# Editing a minibinder against endoribonuclease YbeY

Target, the bacterial endoribonuclease YbeY: MTRKRPAKTTVRRQQQPHKQIDITDRQHCLVLPRQLLRRIVATVLAGEGRQVGEISLAFVTDDCMAQLHQQFLGVTGPTDVLSFPLDNLAENQPYSQQLSAVSGEIVISTETAQRQARQRRHDPVVETCLYVIHGLLHLCGYDDTTPADRRQMQRRQRHYLRQLGLQLRHTAN

Starting design, a 79-residue minibinder: MKFLKEFKILARTKEKALKRLEKSSGFFFKYLGPKLIALLKKFKEALKSGDPESLKKAVMEFINFLKRIRSSSPPFRSF

Structure prediction before any mutation:
Amino acid sequence: MTRKRPAKTTVRRQQQPHKQIDITDRQHCLVLPRQLLRRIVATVLAGEGRQVGEISLAFVTDDCMAQLHQQFLGVTGPTDVLSFPLDNLAENQPYSQQLSAVSGEIVISTETAQRQARQRRHDPVVETCLYVIHGLLHLCGYDDTTPADRRQMQRRQRHYLRQLGLQLRHTAN
Amino acid sequence: MKFLKEFKILARTKEKALKRLEKSSGFFFKYLGPKLIALLKKFKEALKSGDPESLKKAVMEFINFLKRIRSSSPPFRSF
């Protein structure tokens, strides 16, 4: 009886050298932990059994986010995360049962993350990381419009925070 | 042709929004902006061609692209 690990472990290794994670910084309220952000993308996509395609993380101000929110979704005011998948809908069946890559762009307001973290007594950098995890899970097909979907989304979010050693509360004792 | 006029306004509004964001923020989406510009170009080409099927396809692609943008607030997990 050979005990072979699932392809999940192999997928994790292949993601690093093939596609790049693009990080765009257009805000000044936080110092972005770029290495951690790249690790988050790799960790979440590997944990969901997906390959890293073309992922863009953009960190913006409330003003920029409010303009995006209004102009593209017709909603007044900023929001925490905007995300949109790029390739998975157009690609239909690229493959094989091999791995399907996830591509998308995630836009996050760090000013919203900082404000929310202050109110919740969370670390603002970890709050921002939570928003990245949330956006990635949306790109992987999770939703949060129903109570059941929202519970599943929150379960996955907590799973990845724990796996990455990220604690939302700023003070650990 | 009221539908086509409304769609032209929508497309122009999105194009202006991208230009305004670039100008005011120095920000341009790595993928969203170029994709939207490409879809607008495809729509303009289909409009000039006069082919109704090409125009319908371009309009649907643009609408479907906009529908894929999600706005969410991760802290939904509690009150």
């Amino acid at each position: 009886m050979t005990r072979k690990r699932p392809a999940k472990t192999t997928v994790r290794r292949q993601q690093q050298p093939h596609k790049q994670i693009d990080i765009t910084d257009r805000q000044h309220c936080l110092v972005l932990p770029r290495q951690l952000l790249r690790r988050i993308v790799a960790t979440v996509l590997a944990g969901e059994g997906r390959q890293v395609g073309e992922i863009s993380l953009a960190f913006v101000t409330d003003d920029c986010m409010a303009q995006l929110h209004q102009q593209f979704l017709g909603v007044t005011g900023p929001t925490d995360v905007l995300s949109f998948p790029l390739d998975n809908l157009a690609e239909n069946q690229p493959y094989s049962q091999q791995l399907s890559a996830v591509s998308g762009e995630i836009v996050i307001s760090t000013e919203t993350a900082q404000r929310q973290a202050r109110q919740r007594r969370h670390d603002p950098v970890v709050e921002t990381c939570l928003y990245v995890i949330h956006g990635l899970l949306h790109l992987c097909g999770y939703d949060d419009t129903t109570p059941a979907d929202r519970r599943q989304m929150q379960r996955r979010q907590r799973h990845y925070l724990r796996q990455l050693g990220l604690q939302l509360r700023h003070t650990a004792n | 042709m009221k539908f086509l006029k409304e769609f032209k306004i929508l497309a122009r509004t999105k194009e202006k929004a991208l230009k305004r964001l670039e100008k005011s923020s120095g920000f341009f989406f790595k993928y969203l902006g170029p994709k939207l510009i490409a879809l607008l170009k495809k729509f303009k080409e289909a409009l000039k061609s006069g082919d109704p099927e090409s125009l319908k396809k371009a309009v649907m692609e643009f609408i479907n692209f906009l529908k894929r943008i999600r706005s969410s607030s991760p802290p939904f997990r509690s009150f």

At the start, binder helix 1 lay against a target helix bearing Q67, L68, Q71 and F72. The following binder loop crossed the target's strands near D22, E54 and E105. Beyond helix 3, the binder's tail ran along target V81 and S83 toward H134. All structures and binding effects here were predicted by computer, not measured at the bench.

## The start of helix 2 and the tail

The first mutant, L32A with S72P, was a far better predicted binder than the starting design. At the start of helix 2, the smaller A32 kept leucine's contact with target F84 and its backbone hydrogen bond to target E105. In the tail, P72 gave up serine's hydrogen bonds to target T79, V81 and H134 and rested against D80, V81 and H134, while the backbone of binder S73 gained a bond to target D144. Proline may have stiffened the tail in a useful shape, though neither edit was tested alone. Both were carried forward.

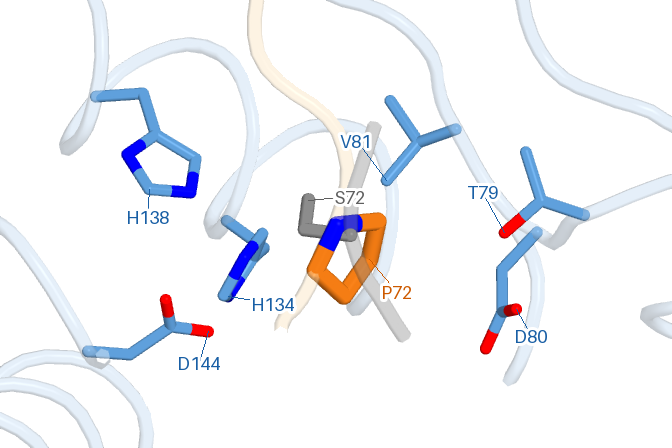
S72P, with the old side chain gray, the new one orange, and target residues including D80, V81 and H134 blue. In every panel, a dashed line is a polar contact in that particular model; the text follows the consensus of the predictions, so the two can differ.

## Helix 1 and the following loop

With L21R, F29T and A32L, predicted affinity fell far below that of the best design so far. The mutant could not be placed reliably, leaving its contacts unknown. Binder L21 in helix 1 had lain against target C64, Q67 and L68, and loop residue F29 against target L68, F72, F84 and E105. A charge and a small polar group plausibly suited this largely nonpolar surface poorly.

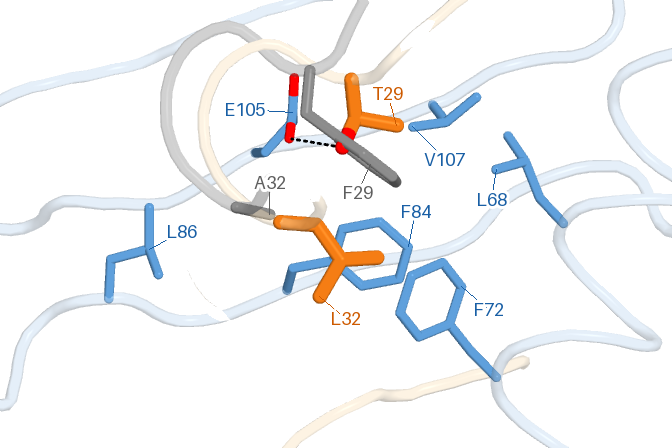
F29T and A32L, with target L68, F72, F84 and E105.

Pairing S24L with F29T also gave a much poorer predicted binder. T29 lost the phenylalanine's contacts and made a backbone hydrogen bond to target R26, while L24 in helix 1 met target Q71. The binder shifted, and its K14 and A17 lost their hold on that same glutamine. Either edit could have driven the move.

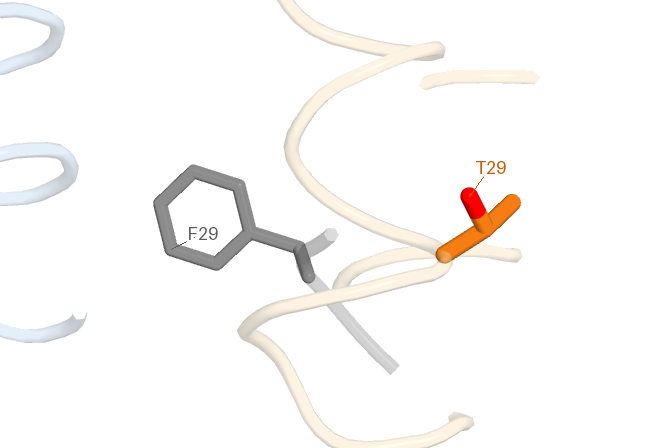
F29T, with the old binder laid onto the new pose.

## Around target F84

The mutant K2F, A32L, I69A was predicted to bind far more weakly. Binder position 2 had no lasting target contact either way, and L32 added contact with target L86. Just past helix 3, however, I69 had covered target F72, L73 and F84, and alanine no longer reached L73. The bond from binder S73 to target D144 also disappeared. Poorer coverage of the hydrophobic patch may have contributed, as may the return of leucine at 32.

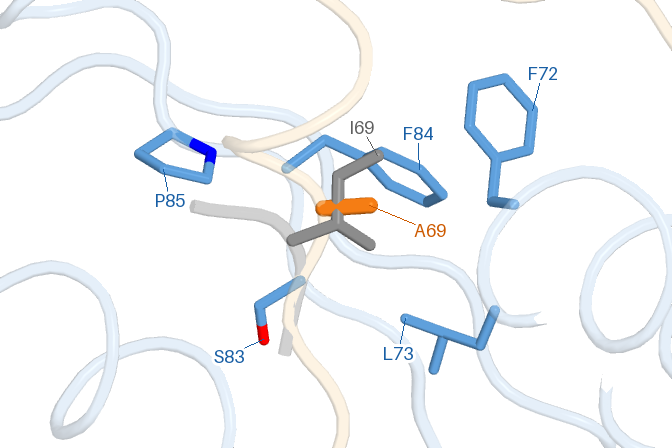
I69A, with target F72, L73 and F84.

## The acidic strands and the tail's contacts

Predicted affinity rose with F29P, Y31R and R77N. In the binder loop, Y31 had hydrogen-bonded to target D22; arginine formed salt bridges with both D22 and E54 and kept the backbone bond to target E105. P29 only grazed the target, while nearby F27 gained contact with target T24 and R26. In the tail, N77 lost a backbone bond to target R120. Matching positive charge to acidic strands seemed the likeliest benefit, although it was not isolated. All three edits joined the best design so far.

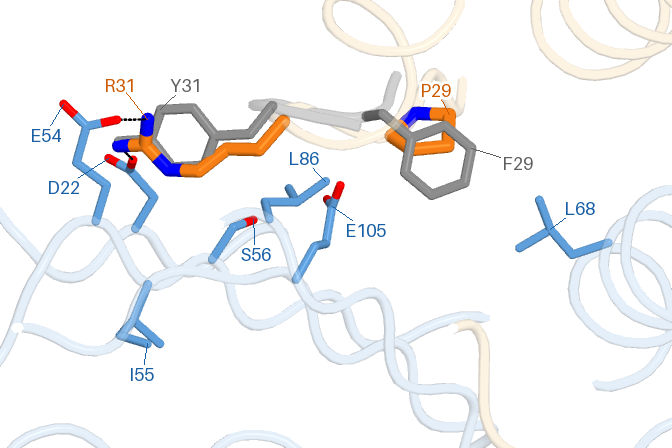
Y31R and F29P, with target D22, E54, L68 and E105.

K30N, R70D and F76V together were predicted to bind much worse than this new best. N30 exchanged lysine's salt bridge with target D22 for a hydrogen bond to target T24. D70 kept the backbone pairing with target S83 and hydrogen-bonded to target H138. Farther along the tail, F76 had nestled among target D80, L130, Y131 and H134, whereas valine reached only L130 and Q157. Losing the charge pair and the broad aromatic surface could each have mattered.

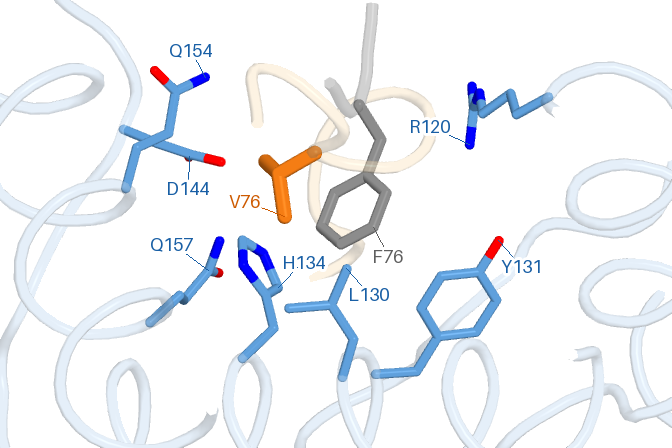
F76V, with target L130, Y131, H134 and Q157.

For S24L with R31K, predicted affinity fell sharply. Binder position 24 merely brushed target Q67 before and after. K31 kept the salt bridge to target E54 but not to D22, and binder S73 lost its backbone bond to target D144. Arginine's broad guanidinium group may span the two carboxylates in a way lysine's amine cannot, though S24L could have shared the blame.

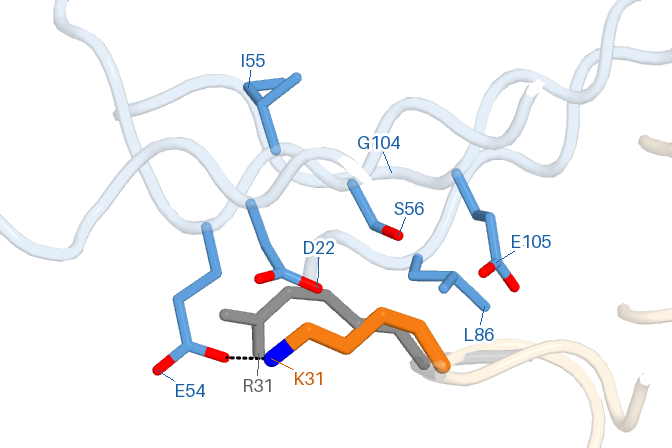
R31K, with target D22, E54, S56 and E105.

The combination R31F, I37Q, F76Q was a far poorer predicted binder. The pose changed: F31, unable to form salt bridges, left the acidic strands for target C64, and helix 1 lost contacts. Q76 traded the aromatic ring's packing for a hydrogen bond to target Q154. Position 37, in binder helix 2, had no stable target contact in either form. The binder appeared to have lost anchors in both loop and tail.

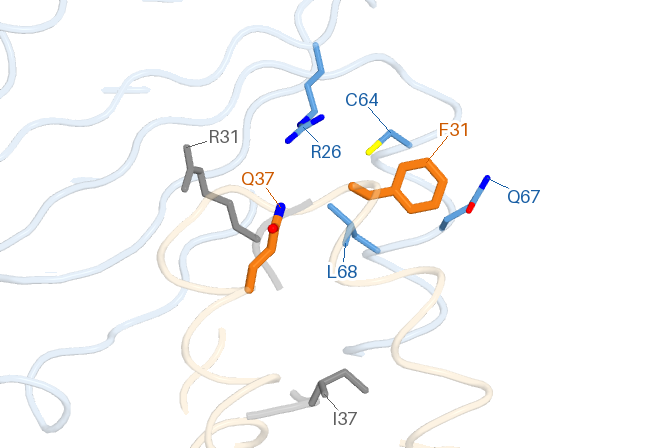
R31F and I37Q, with the old binder laid onto the new pose and target R26, C64, Q67 and L68 drawn.

## The patch around target F72

Combining N64D with I69A lowered predicted affinity greatly. Position 64 in binder helix 3 made no persistent target contact before or after. A69 retained target F84 but lost F72 and L73. This strengthened the inference that the patch needed a larger hydrophobic side chain, although an effect of the added negative charge could not be excluded.

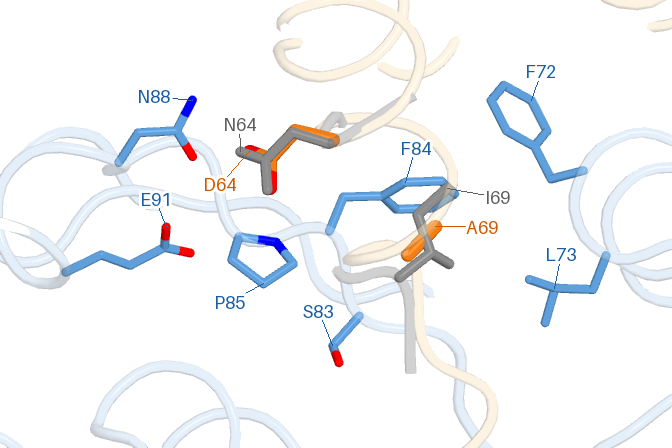
I69A and N64D, with target F72, L73, F84 and N88.

The mutant T13I, P29L, K30I was predicted to bind much more weakly. I13 lost threonine's faint contact with target Q71. L29 reached target L68, F72, F84 and E105, as phenylalanine once had, while I30 stayed beside target D22 without a salt bridge. Binder L18 and L21 lost contact with target F72 and C64, respectively. Refilling position 29 apparently could not offset these losses.

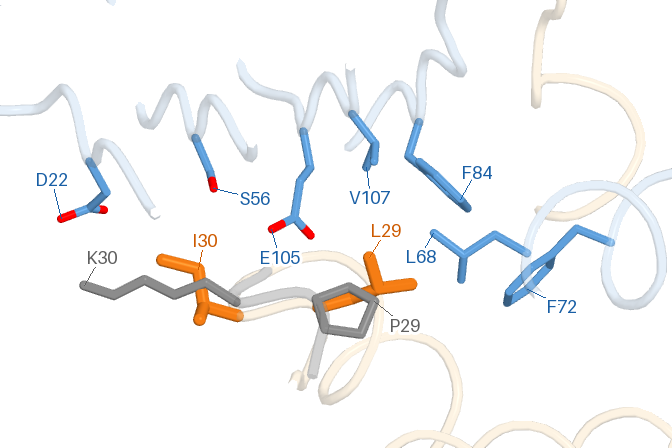
K30I and P29L, with target D22, S56, L68, F72 and F84.

## The binder helices and their adjoining loops

L21K, R70L and F79E made a far poorer predicted binder. No dependable arrangement of the complex emerged, so only the old contacts offered clues. Binder L21 had sat against the target helix, R70 had paired with the backbone of target S83 and leaned on H138, and terminal F79 had only skimmed target Q154 and R158. Placing a charge at the mostly nonpolar site of L21 was one plausible cause.

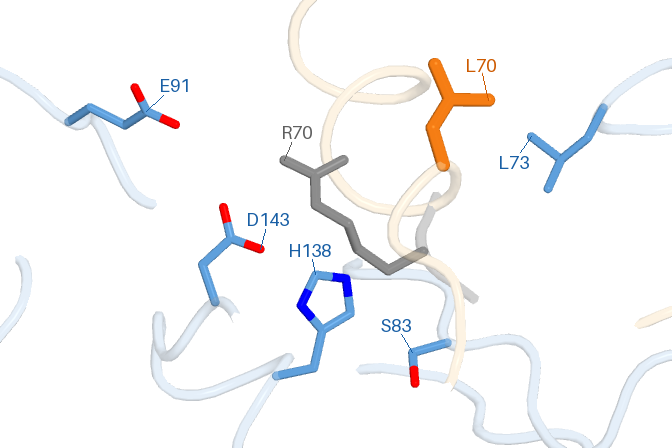
R70L, with target S83, H138 and D143.

With K2F and F65I, the design was predicted to bind much worse. Binder position 2 again formed no lasting contact. In helix 3, F65 had touched target L86, and the shorter isoleucine lost that contact. This seemed a small change for so large a fall. Either edit might also have affected the binder's own fold, which the interface contacts could not show.

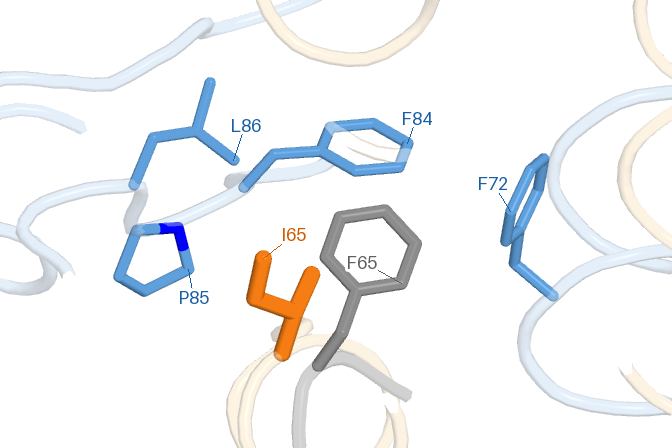
F65I, with target F72, F84, P85 and L86.

Predicted affinity also dropped steeply for R68N with I69L. At the end of helix 3, N68 still met target P85 but lost arginine's salt bridge and hydrogen bond to target D87. L69 touched target F72, L73 and F84 just as isoleucine had, although binder L66 lost F72. The missing link to D87 was the more visible explanation, but leucine's different branching could also have mattered.

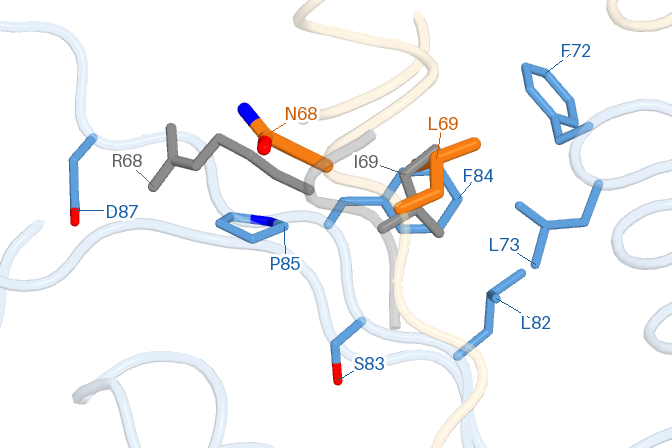
I69L and R68N, with target F72, L73, F84, P85 and D87.

The mutant L21Y, R31N, S78T was predicted to bind far more weakly. Its position on the target was too uncertain to assign contacts. Tyrosine may have been too bulky for leucine's place beside target C64, Q67 and L68, and short, neutral asparagine could not reproduce the salt bridges to target D22 and E54. Binder S78, in the tail, had held no regular contact.

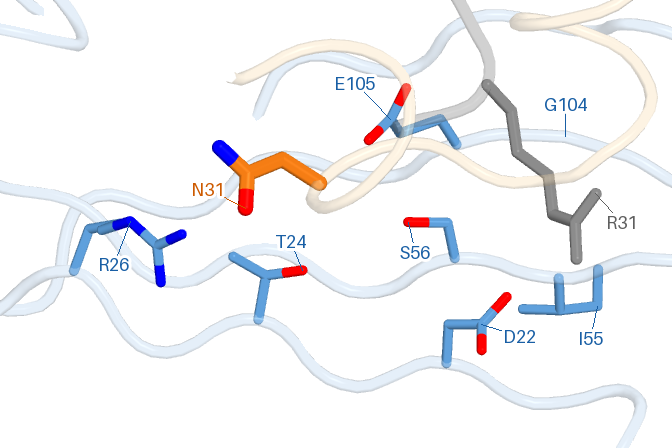
R31N, with the mutant laid onto the earlier design's pose and target D22, S56 and E105 among the residues drawn.

K30H, F65W and R70I produced a much poorer predicted binder. This complex, too, could not be modelled with confidence. Histidine, mostly uncharged at neutral pH, was probably a weak substitute for lysine beside target D22. Tryptophan added bulk where F65 had met target L86, and isoleucine replaced the long arginine beside target H138. Their separate effects remained unresolved.

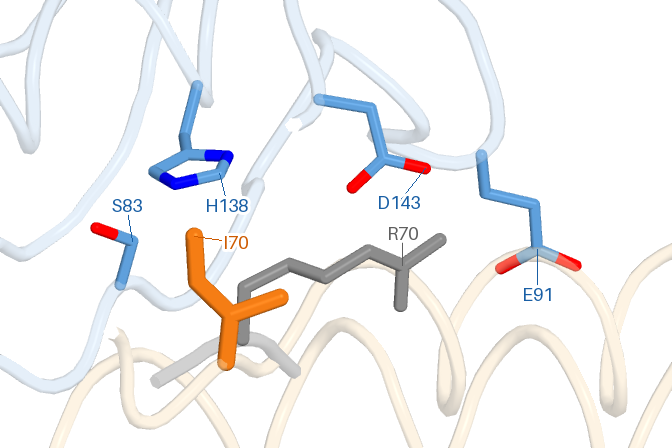
R70I, with target S83, E91, H138 and D143.

## The whole interface

The best design overall carried F29P, Y31R, L32A, S72P and R77N. It was predicted to bind far more tightly than the starting design, and its interface was modelled with confidence.

Final sequence: MKFLKEFKILARTKEKALKRLEKSSGFFPKRAGPKLIALLKKFKEALKSGDPESLKKAVMEFINFLKRIRSPSPPFNSF

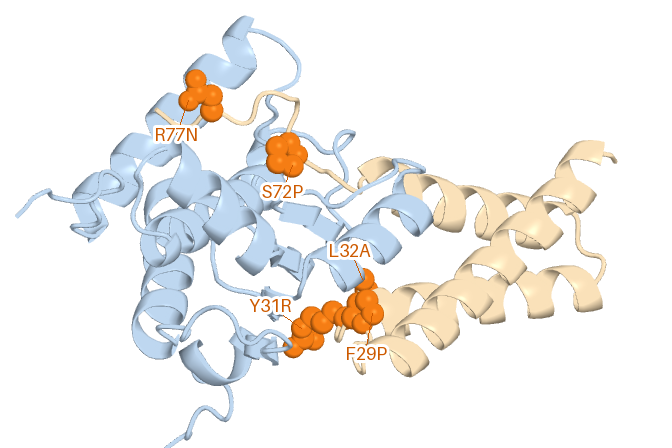
The final complex, with the target pale blue, the binder pale orange and side chains that differ from the start as orange spheres.

Because edits always came in groups, preferences at single positions remained inferences. The predictions favored positive side chains facing the target's acids: lysine at binder 30 for D22, arginine at 31 for D22 and E54, and arginine at 68 for D87. They also favored fitted hydrophobic contacts, with binder L21 on the target helix, F65 on target L86, I69 on target F72, L73 and F84, and F76 beside target Y131 and H134. Binder F27, never edited, covered the surface around target V60 and C64.

Alanine at binder 32 and prolines at 29 and 72 accompanied the gains, with backbone hydrogen bonds holding the loop to target E105 and the tail to target S83 and D144. The predictions argued against charged or bulky residues at binder 21, threonine at 29, leucine at 24 or 32, smaller side chains at 69 or 76, and replacing K30, R31, F65, R68 or R70.